Biochemist: The target is a Rieske family ferredoxin from Pseudomonadota: MTDWIDVCEFDAIDDEDVRRFDHADKTYAIYRYEDKVYATDGLCTHEKIHLGDGLVMEHVIECPKHNGRFDIRDGRALGAPVCVNLRTWPARVHEGRVQLQPEES

The starting binder is an antibody Fv: VH: EVQLVESGGGLVQPGGSLRLSCAASGFDFAYAKIHWVRQAPGQGLEWVAYIRVGKGRTSYADSVKGRFTISADTSKNTAYLQMNSLRAEDTAVYYCAREISGGSPGDSADAFDYWGQGTLVTVSS VL: DIQMTQSPSSLSASVGDRVTITCRASQSISLGVAWYQQKPGKAPKLLIYSTSNLASGVPSRFSGSRSGTDFTLTISSLQPEDFATYYCQQKAYGSRPYTFGQGTKVEIK

Structure prediction before any mutation:
Amino acid sequence: MTDWIDVCEFDAIDDEDVRRFDHADKTYAIYRYEDKVYATDGLCTHEKIHLGDGLVMEHVIECPKHNGRFDIRDGRALGAPVCVNLRTWPARVHEGRVQLQPEES
Amino acid sequence: EVQLVESGGGLVQPGGSLRLSCAASGFDFAYAKIHWVRQAPGQGLEWVAYIRVGKGRTSYADSVKGRFTISADTSKNTAYLQMNSLRAEDTAVYYCAREISGGSPGDSADAFDYWGQGTLVTVSS
Amino acid sequence: DIQMTQSPSSLSASVGDRVTITCRASQSISLGVAWYQQKPGKAPKLLIYSTSNLASGVPSRFSGSRSGTDFTLTISSLQPEDFATYYCQQKAYGSRPYTFGQGTKVEIK
């Protein structure tokens, strides 16, 4: 079982925004909506564009360039042009810190 | 090619108003964060405001809150800074700048990778 | 708010010198800082983001590092085009404002 690792202060991510997080040669996207955080693979499954450049609308992340959309809660692709789901990772807010359970190396 | 071009600077009396424009090209404007940063003559840099263009989310320095309004028009690829109740201490060159892509390597990419040439605002009676 | 205090405020150096500029944050910050170069009459140019990442097109003689609340910009061998004013900048946290250091002017000796 992977331990929780520290990402950043909760307030370092604006509501309805996303930031990139790199750990152990893997890149993630960390999202905030209201008082919760979520995590997916960092790269869009359609093209290798980082979702840290995208727009968050409630629980939806929209990839730049081709406007592919995913649900940040479960990674589900929400229609063309994207058709492959994002992998998700456990994320939480604990004592004012954003934490992630990353892929084990 | 990424470009930002400011316009709208000039001479204005204290208490007056002025609207600056920042015309953007060469990137996905709707996905950008655009900042205004000013520099008084002979002084350092002072952050003024930003807008998350696609969301309309804004933030302001305390020195300008209630007097300045940042906005954007995605159909024109242009950000604006409406400056009201101008004071002598607002005299500066005003730059618009793009925040570096959130997909850049590292913890967070909150730096400004492209800047316009600046437009001078002089507030004087 | 977080204050960024640069030192020195100015320095004189010769071509080929190693130059070090320090920016101290008034509080611990979890993210990083950016460094900018500005020449007279020109807009600032990004040199380093996230404390140590070189911006595109920036020569490798520039480097950045951190020790606690002290952030350092180093120019390993000063070139004629490096005479300028340098600013550090802390990243925003939510609604916190961006804060620049007051600048360090690097002049020819």

Where do they meet?

Structural biologist: On a largely acidic surface. Numbering each chain sequentially, heavy chain (HC) K33, Y50, R52, K55 and R57 face target D14 to D17. HC Y31 lies against target G54, L55 and P64, the HC CDR3 loop reaches target R20 and D53, and the light chain (LC) touches target D11 and A12. All structures and outcomes here are computed, not measured.

Biochemist: Will HC G102->H engage the target more strongly?

Structural biologist: No, about as strongly, by prediction. Histidine keeps the backbone hydrogen bond to target D53, adds bonds to the target's V18 and R20 backbone, and packs against target G52, without net benefit.

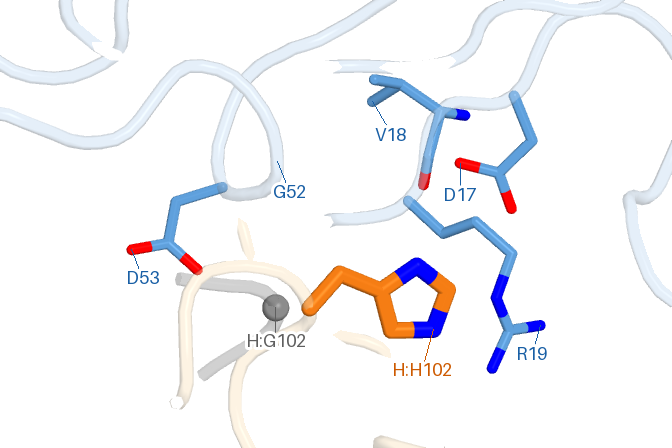
HC G102->H near target D17, V18, G52 and D53, with the old side chain gray, the new orange and target residues blue. Dashes in these pictures mark polar contacts in a single prediction; the description keeps to bonds found in a majority of the models.

Biochemist: How does HC R52->K fare against the incumbent, our best design so far?

Structural biologist: About equally in the model. Lysine loses arginine's salt bridge to target D17 and hydrogen bond to the target G54 backbone. HC K33 gains a bridge to target D14, perhaps compensating.

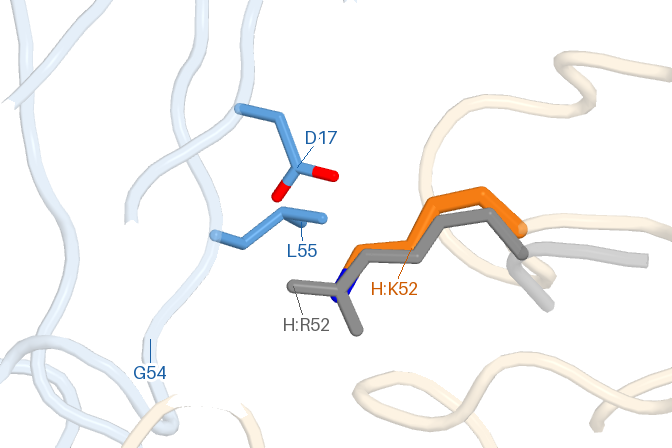
HC R52->K beside target D17, G54 and L55.

Biochemist: Does HC D107->I bind more tightly or more loosely?

Structural biologist: Neither, as computed. Aspartate only grazes target R19 and R20, and isoleucine's packing against that R19 apparently adds little.

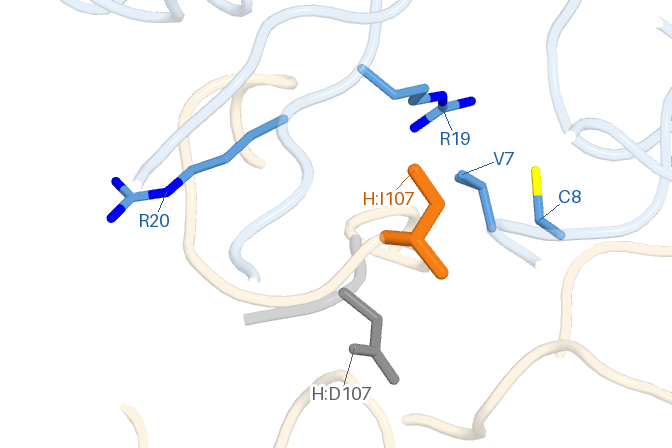
HC D107->I near target R19 and R20.

Biochemist: Rank HC P105->V against the incumbent.

Structural biologist: The incumbent is predicted stronger. Proline makes little contact, whereas valine nestles against target C8, R19 and F21. But HC G103 loses its backbone bonds to target R20 and D53, suggesting a costly loop rearrangement.

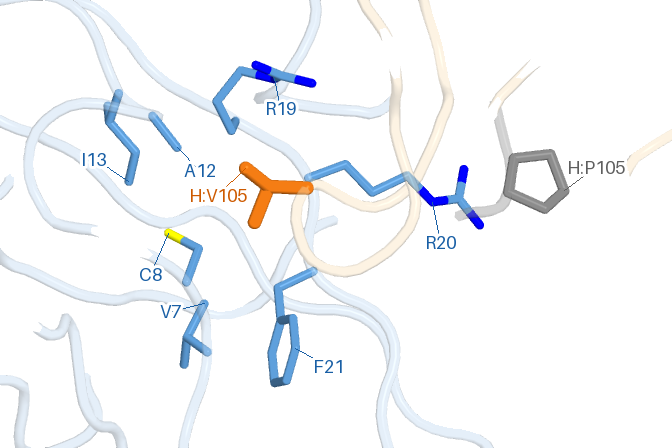
HC P105->V near target C8, R19 and F21, with the old binder overlaid on the new pose.

Biochemist: Is HC Y50->H/LC R96->K beneficial, detrimental or neutral?

Structural biologist: Severely detrimental in the prediction, with no reliable pose. HC Y50 hydrogen-bonds to target D14, while LC R96 has no consistent contact. Shortening the tyrosine could be responsible, but the substitutions are not separated.

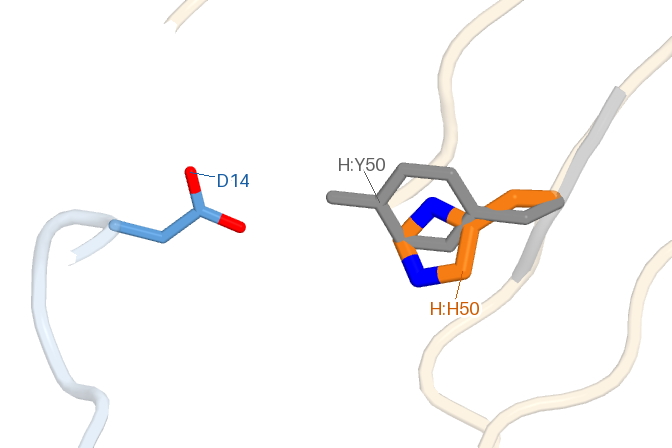
HC Y50->H near target D14, with the mutant overlaid on the earlier pose.

Biochemist: Will HC R52->L/G54->F strengthen binding?

Structural biologist: No, predicted binding is far weaker, and the placement uncertain. Leucine cannot bridge to target D17 as arginine does, and phenylalanine adds bulk where glycine skims target L55. Either could hurt.

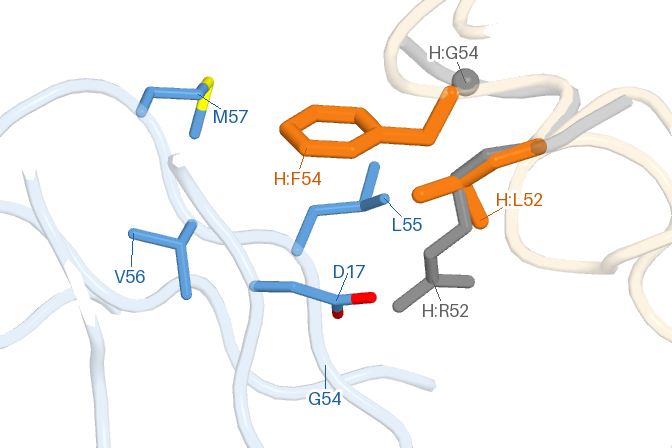
HC R52->L/G54->F near target D17, G54 and L55, overlaid on the earlier pose.

Biochemist: How does HC S101->P fare?

Structural biologist: Better in the model, so it becomes the incumbent. Serine's hydrogen bond to target D53 disappears, and HC R52 trades its bond to the target G54 backbone for bonds to the target D15 and E16 backbone. Proline may stiffen the loop in a useful shape.

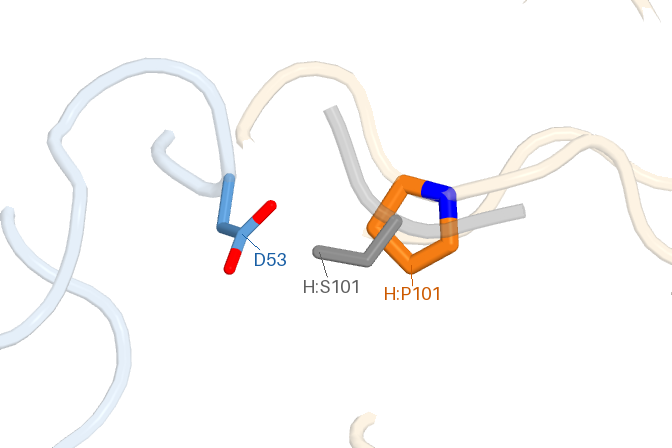
HC S101->P beside target D53.

Biochemist: Is HC G102->M/S104->T tighter or looser?

Structural biologist: Neither, by prediction. Methionine packs against target R19 and G52, but glycine's backbone bond to target R20 goes. Threonine, like serine, hardly reaches the target.

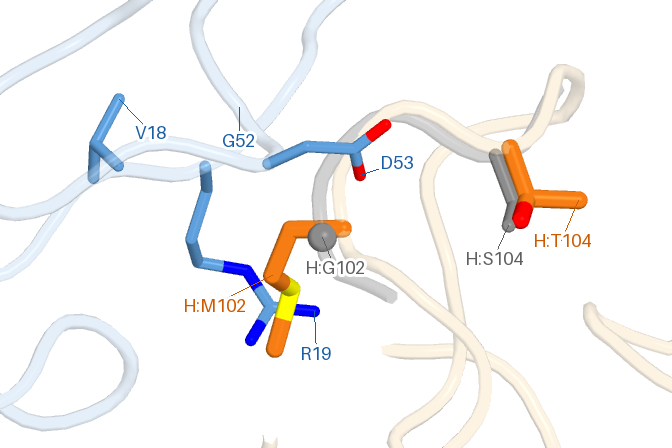
HC G102->M/S104->T near target V18, R19, G52 and D53.

Biochemist: Which ranks higher, HC K33->N/LC Y93->K or the incumbent?

Structural biologist: The incumbent, by a wide computed margin, and the mutant has no dependable pose. The substitutions remove the lysine bridging to target D17 and the ring resting on target E9. Either loss may matter.

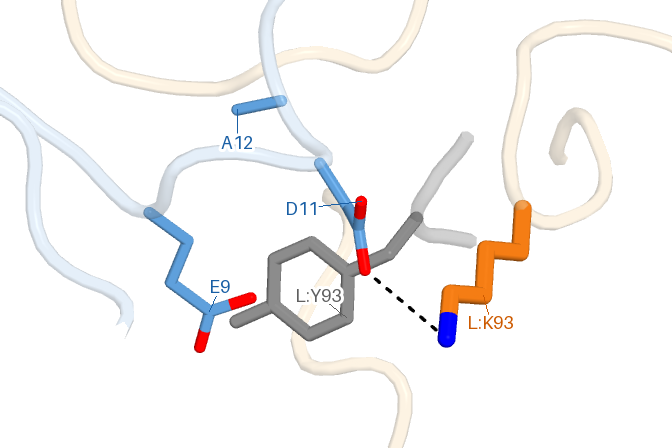
LC Y93->K near target E9, D11 and A12.

Biochemist: What label fits HC Y31->F/G102->L?

Structural biologist: Strongly detrimental, as modelled, without a trustworthy pose. Phenylalanine lacks the hydroxyl that lets tyrosine hydrogen-bond to target E62 and N67, while leucine might crowd the loop near target R20. I cannot apportion the blame.

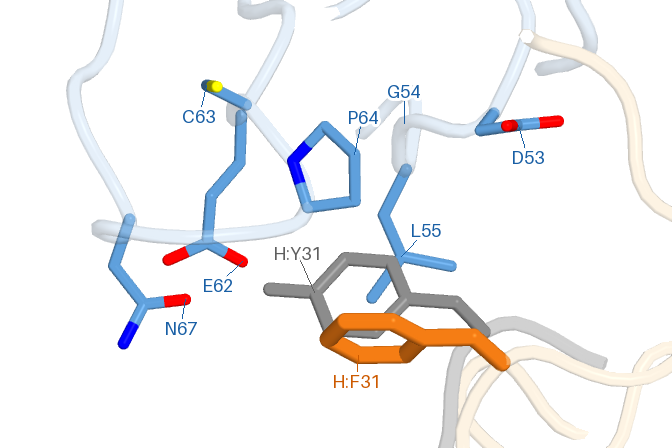
HC Y31->F near target L55, E62, P64 and N67.

Biochemist: Will HC G102->I engage more strongly?

Structural biologist: No, far less strongly in the prediction. Isoleucine still bonds to target R20 through its backbone and packs against target H50, G52 and D53, so its contacts do not explain this. Since histidine and methionine are tolerated, branching next to the backbone may strain the loop.

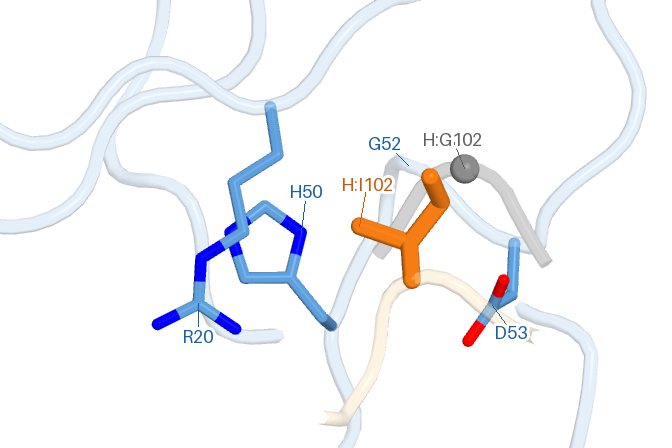
HC G102->I among target R20, H50, G52 and D53.

Biochemist: How does HC G54->N compare?

Structural biologist: It fares worse in the model, despite packing against target L55, which glycine only brushes. This turn may need glycine's backbone freedom.

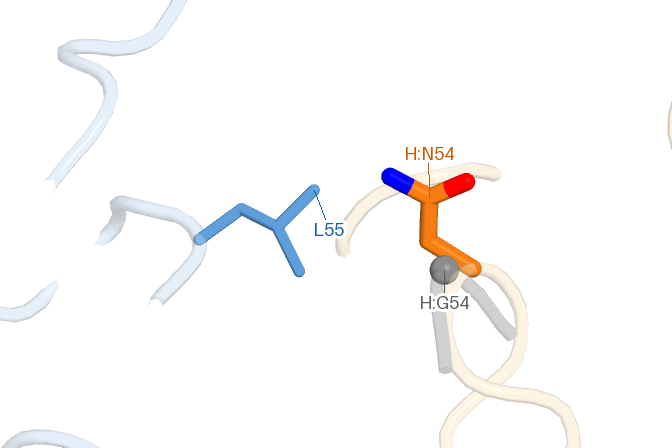
HC G54->N beside target L55.

Biochemist: Does HC K55->T/G102->H bind more tightly or more loosely?

Structural biologist: More tightly, by prediction, and both substitutions carry forward. Threonine gives up lysine's salt bridge to target E16 and backbone bond with target V56. Histidine keeps the backbone bond to target R20, hydrogen-bonds to target D17 and the V18 backbone, and packs against target G52. Histidine alone was neutral before HC P101 arrived, so neither substitution can take sole credit.

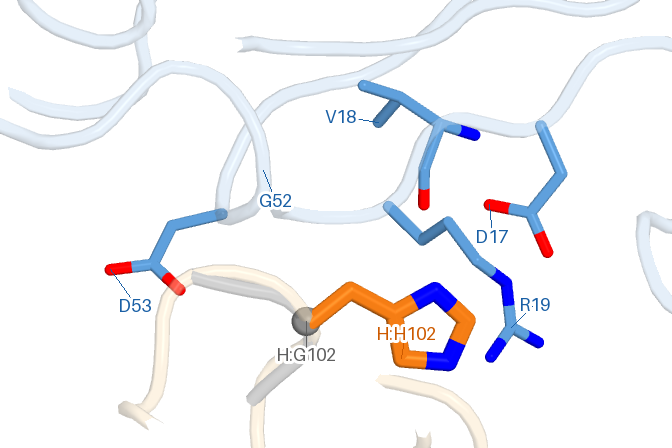
HC G102->H near target D17, V18, G52 and D53.

Biochemist: Rank LC S28->P against the incumbent.

Structural biologist: They look equivalent in the model. Serine scarcely reaches target E9 and proline makes no lasting contact, so little seems at stake.

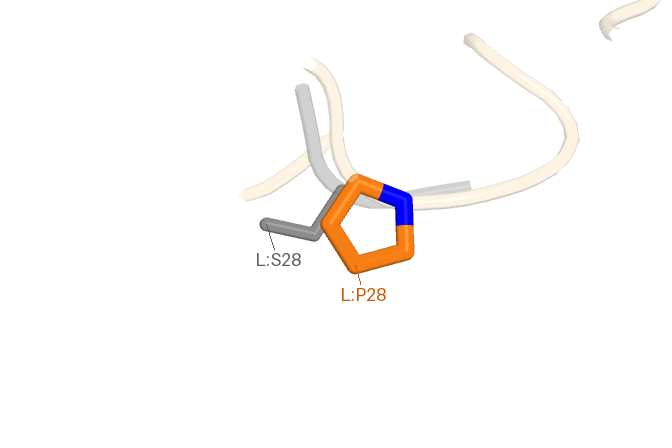
LC S28->P, with no target residue close enough to draw.

Biochemist: Which label for HC Y31->N?

Structural biologist: Predicted to be severely detrimental, with no credible pose. Tyrosine packs against target G54, L55, C63 and P64 while hydrogen-bonding to target E62 and N67. Asparagine is polar too, but probably too small to do both jobs.

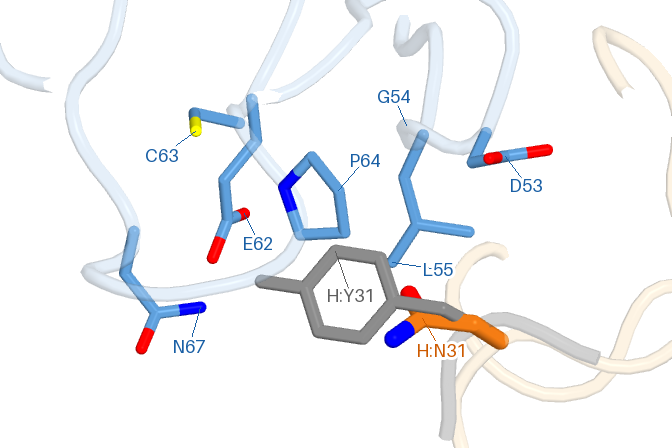
HC Y31->N near target G54, L55, E62, P64 and N67.

Biochemist: Will HC G54->R/P105->I strengthen binding?

Structural biologist: No, computed binding is much weaker. Arginine gains packing on target L55 and a salt bridge to target E62, but approaches the positively charged target R69. Isoleucine, like proline, hardly contacts target R20. Both positions also suffered from earlier single substitutions, so either may contribute.

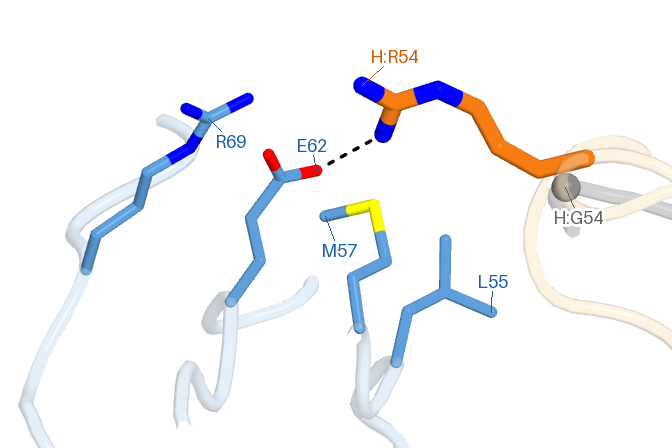
HC G54->R near target L55, E62 and R69.

Biochemist: How does HC T55->N fare?

Structural biologist: Better, as predicted, making it the incumbent. Threonine only skims target L55, V56 and M57. Asparagine packs against that L55 and hydrogen-bonds to the target backbone at E16 and V56, its amide apparently well sized to span them.

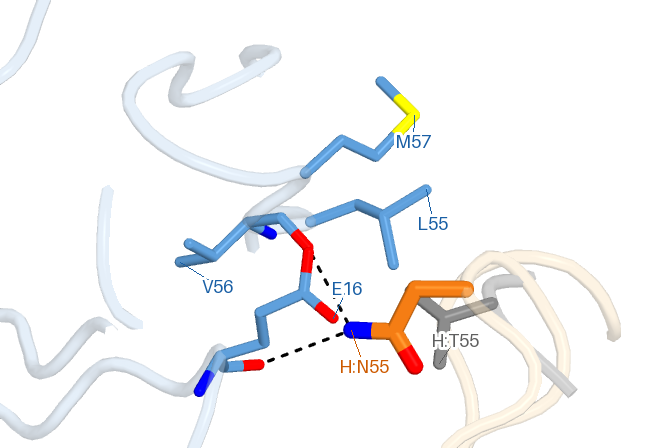
HC T55->N among target E16, L55, V56 and M57.

Biochemist: Is LC I29->T tighter or looser?

Structural biologist: Neither, in the model. Both residues make only glancing contact with target E9, and the incumbent stays.

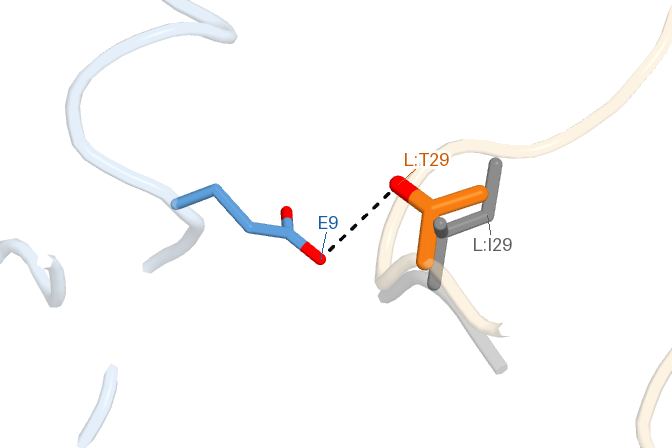
LC I29->T near target E9.

Biochemist: Which design is best overall?

Structural biologist: The one carrying HC K55->N/S101->P/G102->H, predicted to bind far better than the start, with a confidently modelled interface: VH: EVQLVESGGGLVQPGGSLRLSCAASGFDFAYAKIHWVRQAPGQGLEWVAYIRVGNGRTSYADSVKGRFTISADTSKNTAYLQMNSLRAEDTAVYYCAREIPHGSPGDSADAFDYWGQGTLVTVSS VL: DIQMTQSPSSLSASVGDRVTITCRASQSISLGVAWYQQKPGKAPKLLIYSTSNLASGVPSRFSGSRSGTDFTLTISSLQPEDFATYYCQQKAYGSRPYTFGQGTKVEIK

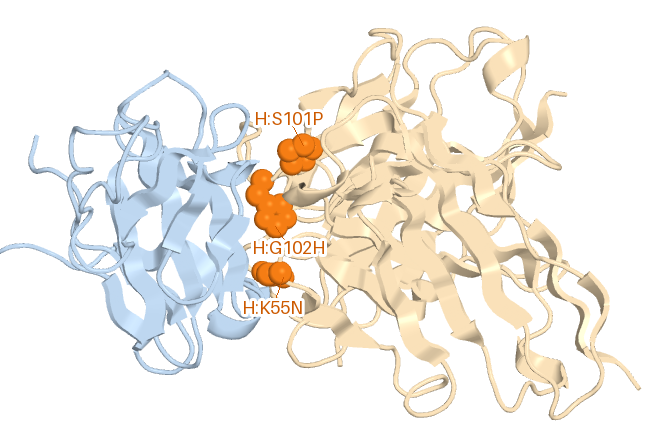
The final complex, with the target pale blue, the binder pale orange and side chains that differ from the start as orange spheres.

Biochemist: What does this target want from a binder?

Structural biologist: The predictions favor tyrosine at HC 31, packing around target L55 and P64 while hydrogen-bonding to target E62 and N67. They favor positive and hydrogen-bonding partners for target D14 to D17: HC K33, Y50, R52 and R57, plus LC K91. That rests largely on contacts and paired substitutions, and lysine also serves at HC 52.

At HC 55, a compact amide bonding to the target backbone does best. In HC CDR3, the predictions favor proline at 101, accommodate histidine at 102, and keep G103 bonded to target R20 and D53. LC S30 and L31 hold the edge at target E9 and A12, while the substitutions at LC 28, LC 29 and HC 107 change little.

They disfavor shrinking HC Y31, putting isoleucine at HC 102, and replacing HC G54 or P105. Extra packing does not reliably improve predicted binding, probably because loop shape matters as much.